# Nanobody variants against a CDGSH iron-sulfur domain-containing protein

The target was a CDGSH iron-sulfur domain-containing protein from Actinomycetes, or possibly one domain of it. The site lay mostly on its β-strands, with a few loop residues alongside. Nothing here rests on measured binding: every structure and every effect was predicted.

Target sequence: MTSTITRFEPTLAPCGQLKSGERSVSEDEQGLFAEEVTYACGCRSSKEEFHDGSVHRLVVNHRGKVLVDEELRGE

Starting nanobody (VHH): QVQLVESGGGLVQAGGSLRLSCAASGSTSNIIMTGWYRQAPGKQRELVAAIFSDGDTEYADSVKGRFTISRGNAKNTVYLQMNSLSVEDTAVYYCAAVKLEYDSSGRSFVLEDYWGQGTQVTVSS

Co-folded model of the target and the binder:
């Protein structure tokens, strides 16, 4: 497994607050990529790739409300 | 791409009211949050009010009970009604939106920020 973590200066979080955060991009042993952004307020945004080629995007605010839950089908 | 254009700013006496408008144009689908922000000279830009795609709202403590954010009916317009204004409300007010964007391949999503150019609100005593 490999991963890259990048910190970023305050930007708009899903909750509307201006917050810094971290972006993590990782690749597992099967070559599947995952991205996770965690904002200082606790909001999260993630993207995961799956075996069937689909991609799932999840955006959750710091109170646990799901703002985005979308799937892009694979080929 | 989304363009945000603010209007409704100006000079107003303390105790007065103003209504700001934020018109969004372009590819406005998948906007998950639109908000109003303000920045006074020498201060950091701060959230004033936000409205989410499900209709929930959030307000800064300093404006609760005085300001109301709302969305127009069939239009891509968000309003900020500002009542009981005081000199501490003097600032440049910005509209901003968070949108879920697909990249050129159509296989990836990112959250993108869009900002207006701002409108001045000045409250005189």
């Amino acid at each position: 497994m490999t991963s890259t973590i990048t910190r970023f200066e305050p930007t708009l979080a899903p909750c509307g607050q201006l917050k810094s955060g971290e972006r993590s991009v990782s690749e597992d042993e099967q070559g599947l990529f995952a991205e996770e952004v965690t904002y200082a307020c606790g909001c999260r945004s993630s993207k995961e790739e799956f075996h069937d080629g689909s991609v799932h995007r999840l955006v959750v605010n710091h109170r646990g409300k799901v703002l985005v839950d979308e799937e892009l089908r694979g080929e | 791409q989304v363009q945000l254009v603010e209007s409704g700013g100006g000079l107003v006496q303390a105790g007065g009211s103003l209504r700001l408008s934020c018109a969004a144009s372009g590819s406005t689908s998948n906007i998950i949050m639109t908000g109003w922000y303000r920045q006074a000279p020498g201060k950091q830009r701060e959230l004033v009010a936000a409205i989410f795609s499900d209709g929930d709202t959030e307000y800064a403590d300093s404006v609760k009970g005085r300001f109301t954010i709302s969305r127009g009916n069939a239009k891509n317009t968000v309003y900020l009604q500002m009542n009981s204004l005081s000199v501490e409300d003097t600032a440049v007010y910005y509209c901003a939106a968070v949108k879920l964007e697909y990249d050129s391949s159509g296989r990836s999503f990112v959250l993108e920020d869009y900002w207006g150019q701002g409108t001045q609100v000045t409250v005189s005593s």

Numbering runs sequentially along each chain and follows no antibody scheme. In the starting model, binder Tyr37, Val98, Asp113 and Trp115 gathered around target Leu12. CDR2 formed salt bridges with target Arg63 and Lys65, while CDR3 reached across the strands bearing Lys47, Arg57 and Glu70. A script chose the mutations, and each step was built on and compared with the best design so far.

## 1. Asp56Phe + Asp113Lys

Asp56Phe + Asp113Lys weakened the predicted interaction, so the starting design stayed. Binder Asp56 in CDR2 had paired with target Lys65, and Asp113 in CDR3 had hydrogen-bonded to target Thr11 and the Leu12 backbone. The mutant could not be placed reliably, leaving no new contacts to read. Lysine cannot accept hydrogen bonds as aspartate does, but either mutation could have been responsible.

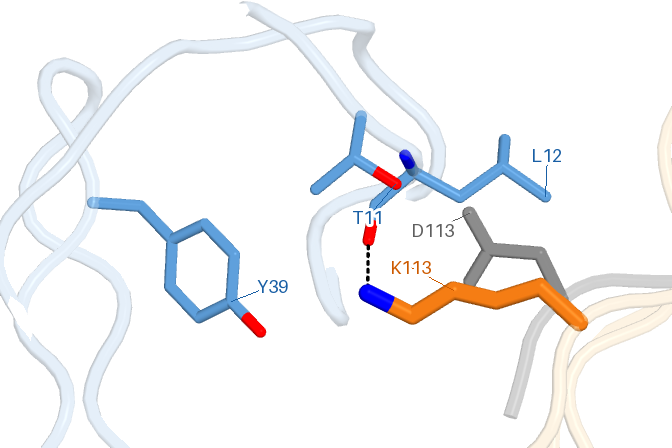
Asp113Lys beside target Thr11, Leu12 and Tyr39, with the old side chain gray, the new one orange and target residues blue. In every panel, a dashed line is a polar contact in that particular model; the text follows the consensus of the predictions, so the two can differ.

## 2. Glu58Ser + Arg107Trp

The computed outcome of Glu58Ser + Arg107Trp was no real change in binding, and neither was kept. Binder Glu58 in CDR2 had formed a salt bridge with target Arg63, while Arg107 in CDR3 had only grazed target Val55 and Leu72. Neither replacement made a lasting contact, which suggested that the bridge was worth little.

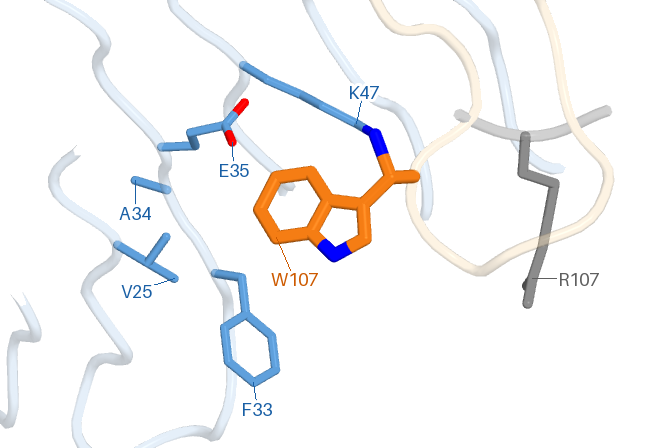
Arg107Trp, with the old binder laid onto the new pose, near target Val25, Phe33, Ala34, Glu35 and Lys47.

## 3. Asp54Gly + Val110Thr

Asp54Gly + Val110Thr, in CDR2 and CDR3 respectively, left predicted binding much as it was and were dropped. The binder gave up a salt bridge to target Lys65 and a glancing contact with Arg57, and neither new residue engaged the target. Surface ion pairs often earn little once their charges are stripped of water, which may have applied here.

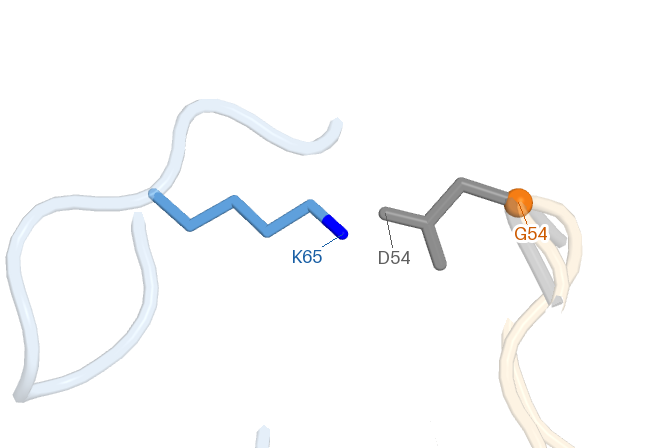
Asp54Gly beside target Lys65.

## 4. Phe109Trp

With Phe109Trp built into CDR3, the nanobody was modelled as an essentially unchanged partner, so phenylalanine stayed. Binder Phe109 had lain against target Arg57 and Leu72, with a backbone hydrogen bond to Arg57. Tryptophan retained only the packing against Arg57, and its larger ring apparently offered no net advantage.

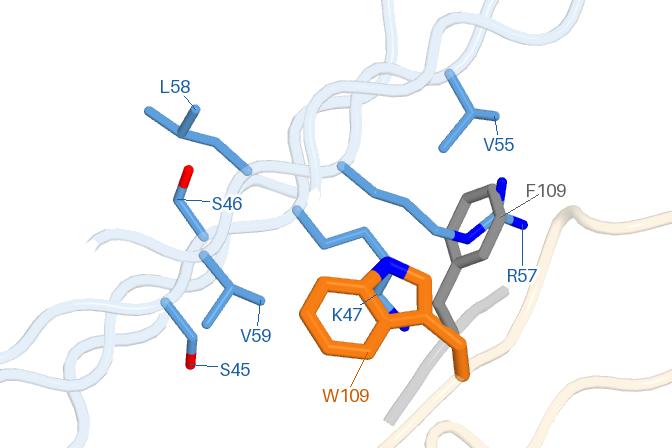
Phe109Trp among target residues including Lys47, Val55, Arg57 and Val59.

## 5. Met33Phe + Glu58Tyr

Incorporating Met33Phe + Glu58Tyr raised predicted affinity greatly, and this became the best design so far. In CDR1, Met33 had rested on target Gly16, whereas Phe33 covered Pro14 as well. Binder Tyr58 exchanged the salt bridge with target Arg63 for a hydrogen bond to Gln17.

Elsewhere, binder Ile32 met target Leu67 and binder Leu47 met target Gln17, although hydrogen bonds to target Lys47 and the Leu12 backbone were lost. A flat ring plausibly suited the surface offered by proline and glycine, but this step alone could not divide the credit.

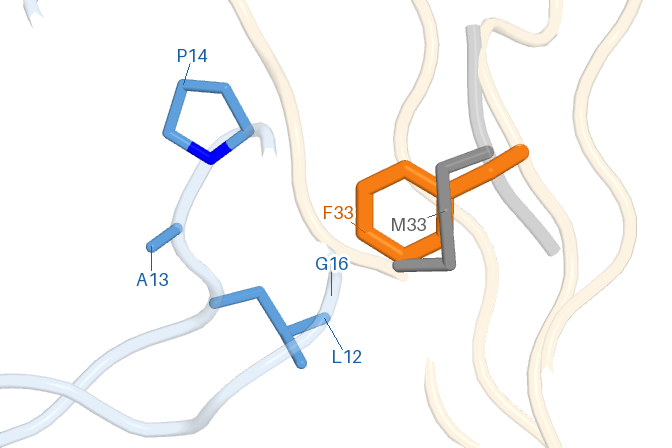
Met33Phe beside target Leu12, Ala13, Pro14 and Gly16.

## 6. Asp113Gly

Checked in silico, Asp113Gly looked like a downgrade and was discarded. Binder Asp113 had hydrogen-bonded to target Thr11 and leaned on Leu12, which glycine scarcely reached. The nanobody shifted, gaining a salt bridge to target Glu49 but losing hydrogen bonds to Gln17 and Arg57. The aspartate probably helped hold the binder in register.

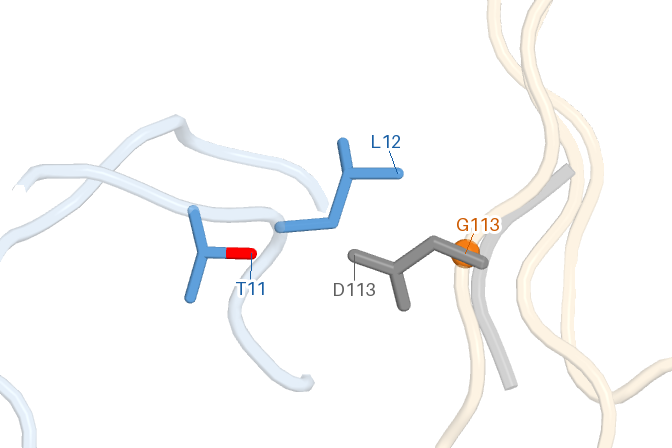
Asp113Gly beside target Thr11 and Leu12.

## 7. Phe109Met + Asp113Ser

Phe109Met + Asp113Ser left the predicted strength of the interaction about the same and was not kept. The pose did move. Binder Met109 left target Glu70 and Leu72 for Ser45, Ser46 and Lys47, still touching Arg57, and its backbone hydrogen bond switched from Arg57 to Glu35. Binder Ser113 kept contact with target Leu12 but lost the bond to Thr11. New packing on target Val59 and Leu67 may have helped offset losses at Gln17 and Leu18.

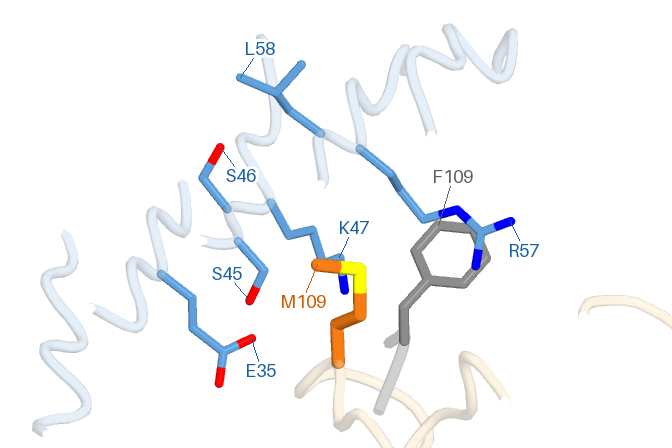
Phe109Met, with the old binder laid onto the new pose, near target Glu35, Ser45, Ser46, Lys47 and Arg57.

## 8. Ile32Met + Tyr58Ser

The outcome of Ile32Met + Tyr58Ser was no appreciable change in computed binding, and both were set aside. Binder Met32 sat against target Leu67 and Val68 as isoleucine had. Binder Ser58 lost the hydrogen bond to target Gln17 and merely brushed Cys15. Unless methionine was compensating, Tyr58 was probably the lesser contributor in step 5.

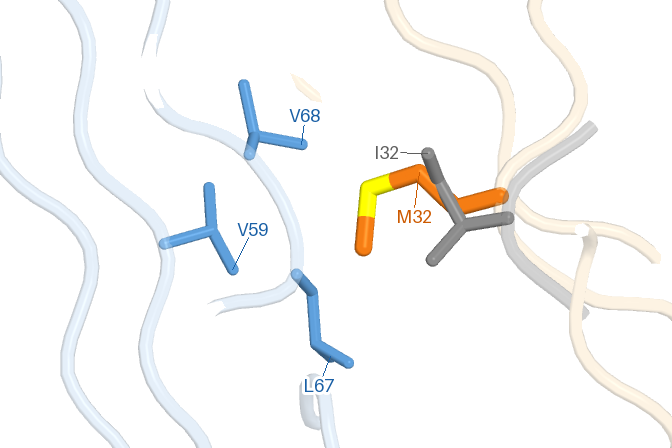
Ile32Met beside target Val59, Leu67 and Val68.

## 9. Phe33Leu + Ser108Thr

Phe33Leu + Ser108Thr, in CDR1 and CDR3, weakened predicted binding and went no further. Binder Leu33 still reached target Pro14 and Gly16, and Thr108 remained peripheral near target Lys47, much like serine. However, binder Ile32 came away from target Leu67 and Val68, and binder Tyr37 from target Leu18. Leucine may have seated the interface less well than a ring, though the threonine could not be excluded as a cause.

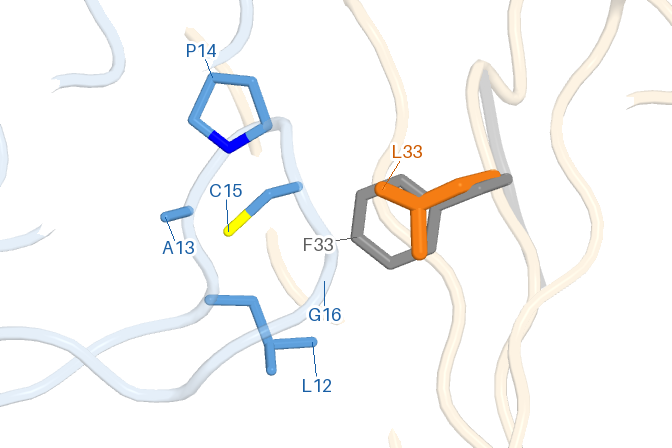
Phe33Leu beside the target stretch from Leu12 to Gly16.

## 10. Asp56Tyr

With Asp56Tyr engineered in, the nanobody was predicted to be neither a tighter nor a looser partner, and aspartate stayed. The salt bridge to target Lys65 gave way to a faint touch. As in step 3, one bridge to this lysine seemed dispensable, perhaps because CDR2 had a second aspartate nearby.

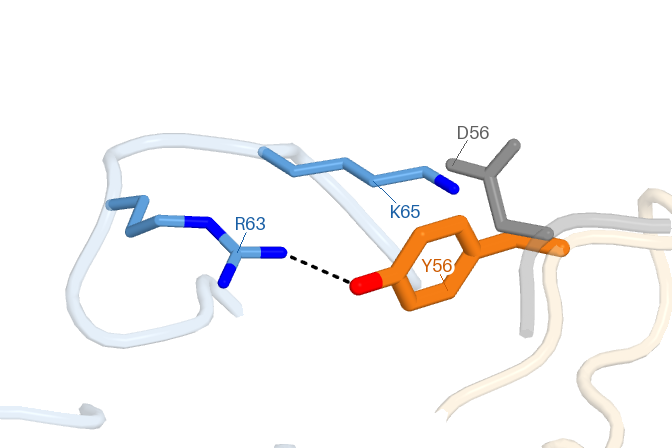
Asp56Tyr beside target Arg63 and Lys65.

## 11. Val98Leu

Incorporating Val98Leu boosted predicted affinity, and the mutation was carried forward. Both side chains, at the start of CDR3, lay against target Leu12. With leucine present, binder Phe33 also reached that residue, and binder Asp113 regained its hydrogen bond to the Leu12 backbone. The longer side chain probably filled out this hydrophobic cluster more snugly.

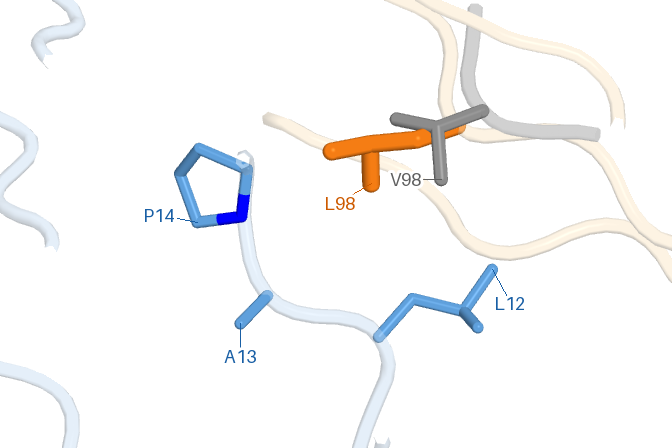
Val98Leu beside target Leu12, Ala13 and Pro14.

## 12. Phe33Met

In the calculations, Phe33Met looked like a downgrade, so phenylalanine remained. Methionine kept target Leu12 and Gly16 but lost Pro14, and binder Asp113 lost its bond to the target Leu12 backbone. This single reversion isolated position 33 and supported the idea that the ring had mattered in step 5.

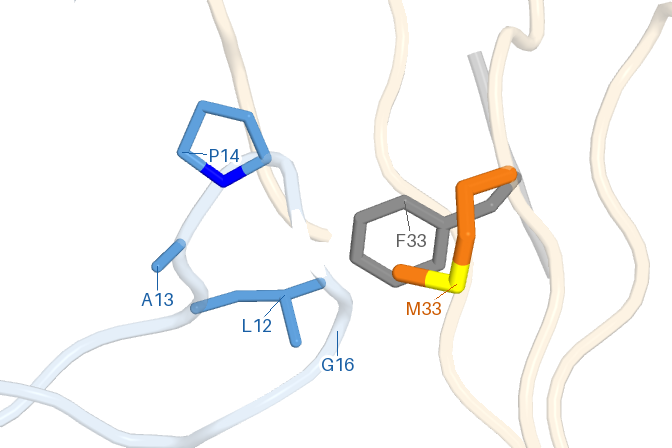
Phe33Met beside target Leu12, Ala13, Pro14 and Gly16.

## 13. Arg107Tyr + Phe109Asp

Arg107Tyr + Phe109Asp strengthened the modelled interaction, and both joined the best design so far. Binder Arg107 had only skimmed target Gly53 and Val55, whereas Tyr107 hydrogen-bonded to the Gly53 backbone and rested against Gly53 and Arg73.

Binder Phe109 had spread over target Arg57 and Glu70 through Leu72. Aspartate kept the Leu72 contact, moved the backbone hydrogen bond from Arg57 to Lys47, and formed salt bridges with both. A carboxylate seemed a natural match for these two basic side chains, although either mutation might have supplied the gain.

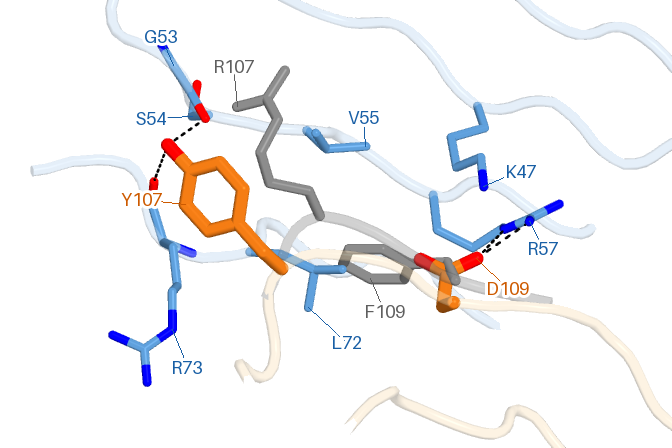
Arg107Tyr + Phe109Asp among target residues including Lys47, Gly53, Arg57, Leu72 and Arg73.

## 14. Phe33Met

The outcome of Phe33Met on this newer background was again a predicted loss of binding, and it was rejected. Methionine once more held target Leu12 and Gly16 without reaching Pro14. Binder Ile32 also lost target Leu67, and binder Asp109 its backbone hydrogen bond to target Lys47. The preference for phenylalanine had survived the changes in CDR3.

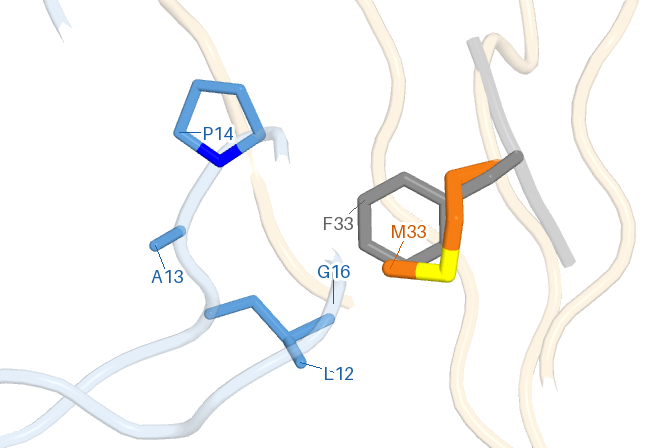
Phe33Met with target Leu12, Ala13, Pro14 and Gly16 alongside.

## 15. Ile32Tyr + Tyr58Pro

Ile32Tyr + Tyr58Pro, in CDR1 and CDR2, weakened computed binding, and neither was retained. Binder Tyr32 kept target Val68 but lost Leu67, while Pro58 gave up the hydrogen bond to target Gln17 and hardly reached Cys15. Losing that bond had been tolerated in step 8, so likelier causes were a poorly fitting ring at 32 or proline's constraint on the backbone at 58.

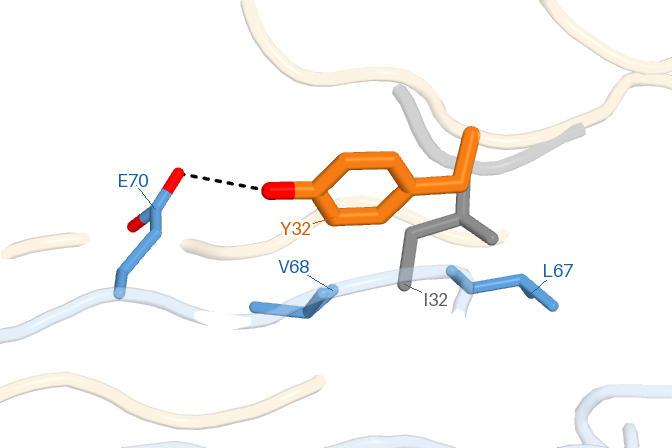
Ile32Tyr beside target Leu67, Val68 and Glu70.

## 16. Tyr107Gly

With Tyr107Gly, the nanobody was predicted to be about as tight a partner as before, and tyrosine stayed. Glycine lost the contacts with target Gly53 and Arg73 and only grazed Leu72. Since removing the side chain mattered so little, Asp109 was the more likely source of the gain in step 13.

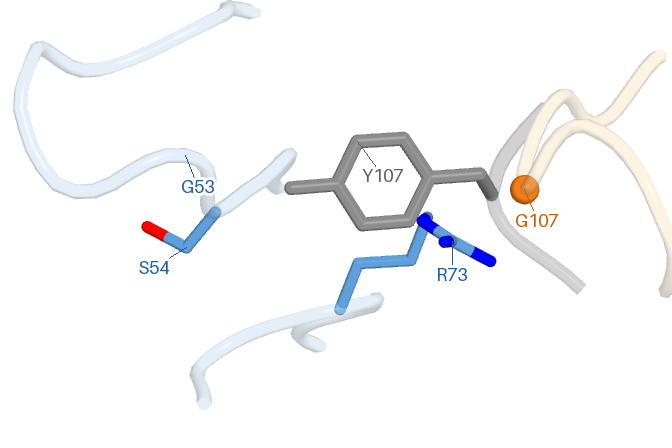
Tyr107Gly beside target Gly53, Ser54 and Arg73.

## 17. Asp56Asn + Leu98Ile

Incorporating Asp56Asn + Leu98Ile reduced predicted affinity sharply, and both were discarded. Binder Asn56 lost the salt bridge to target Lys65, while Ile98 still lay against target Leu12. These contacts did not explain so large a drop. Because the bridge had been expendable in step 10, suspicion fell on isoleucine, which is β-branched like the less favored valine, but it was not tested alone.

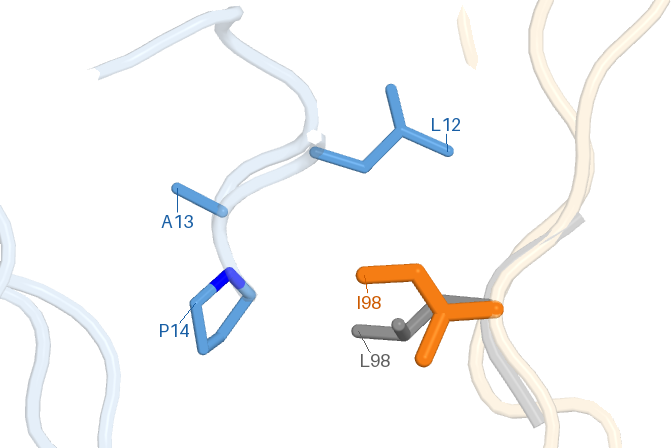
Leu98Ile beside target Leu12, Ala13 and Pro14.

## The best design and what the target wants

The best design overall came from step 13. It carried Met33Phe + Glu58Tyr + Val98Leu + Arg107Tyr + Phe109Asp and ranked far above the start in predicted binding, with a confidently modelled interface.

Final nanobody: QVQLVESGGGLVQAGGSLRLSCAASGSTSNIIFTGWYRQAPGKQRELVAAIFSDGDTYYADSVKGRFTISRGNAKNTVYLQMNSLSVEDTAVYYCAALKLEYDSSGYSDVLEDYWGQGTQVTVSS

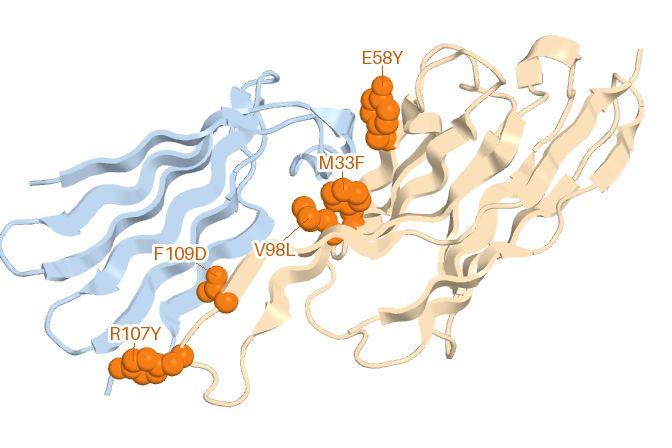
The whole final complex, with the target pale blue, the binder pale orange and side chains that differ from the start as orange spheres.

The predictions favored a close hydrophobic fit around target Leu12 and the adjoining Pro14 to Gly16 stretch. That meant phenylalanine at binder position 33 and leucine at 98, alongside framework Tyr37 and Trp115, which were never varied. They also favored aspartate at binder 113, hydrogen-bonding to target Thr11 and the Leu12 backbone, and probably aspartate at binder 109, paired with target Lys47 and Arg57. At binder 32, isoleucine or methionine suited target Leu67 and Val68.

Binder positions 54, 56, 58, 107 and 110 each tolerated at least one substitution, so their contacts appeared secondary. The predictions argued most directly against methionine at 33 and glycine at 113. On the weaker evidence of paired mutations, they also favored avoiding leucine at 33, isoleucine at 98, lysine at 113, and tyrosine at 32 together with proline at 58.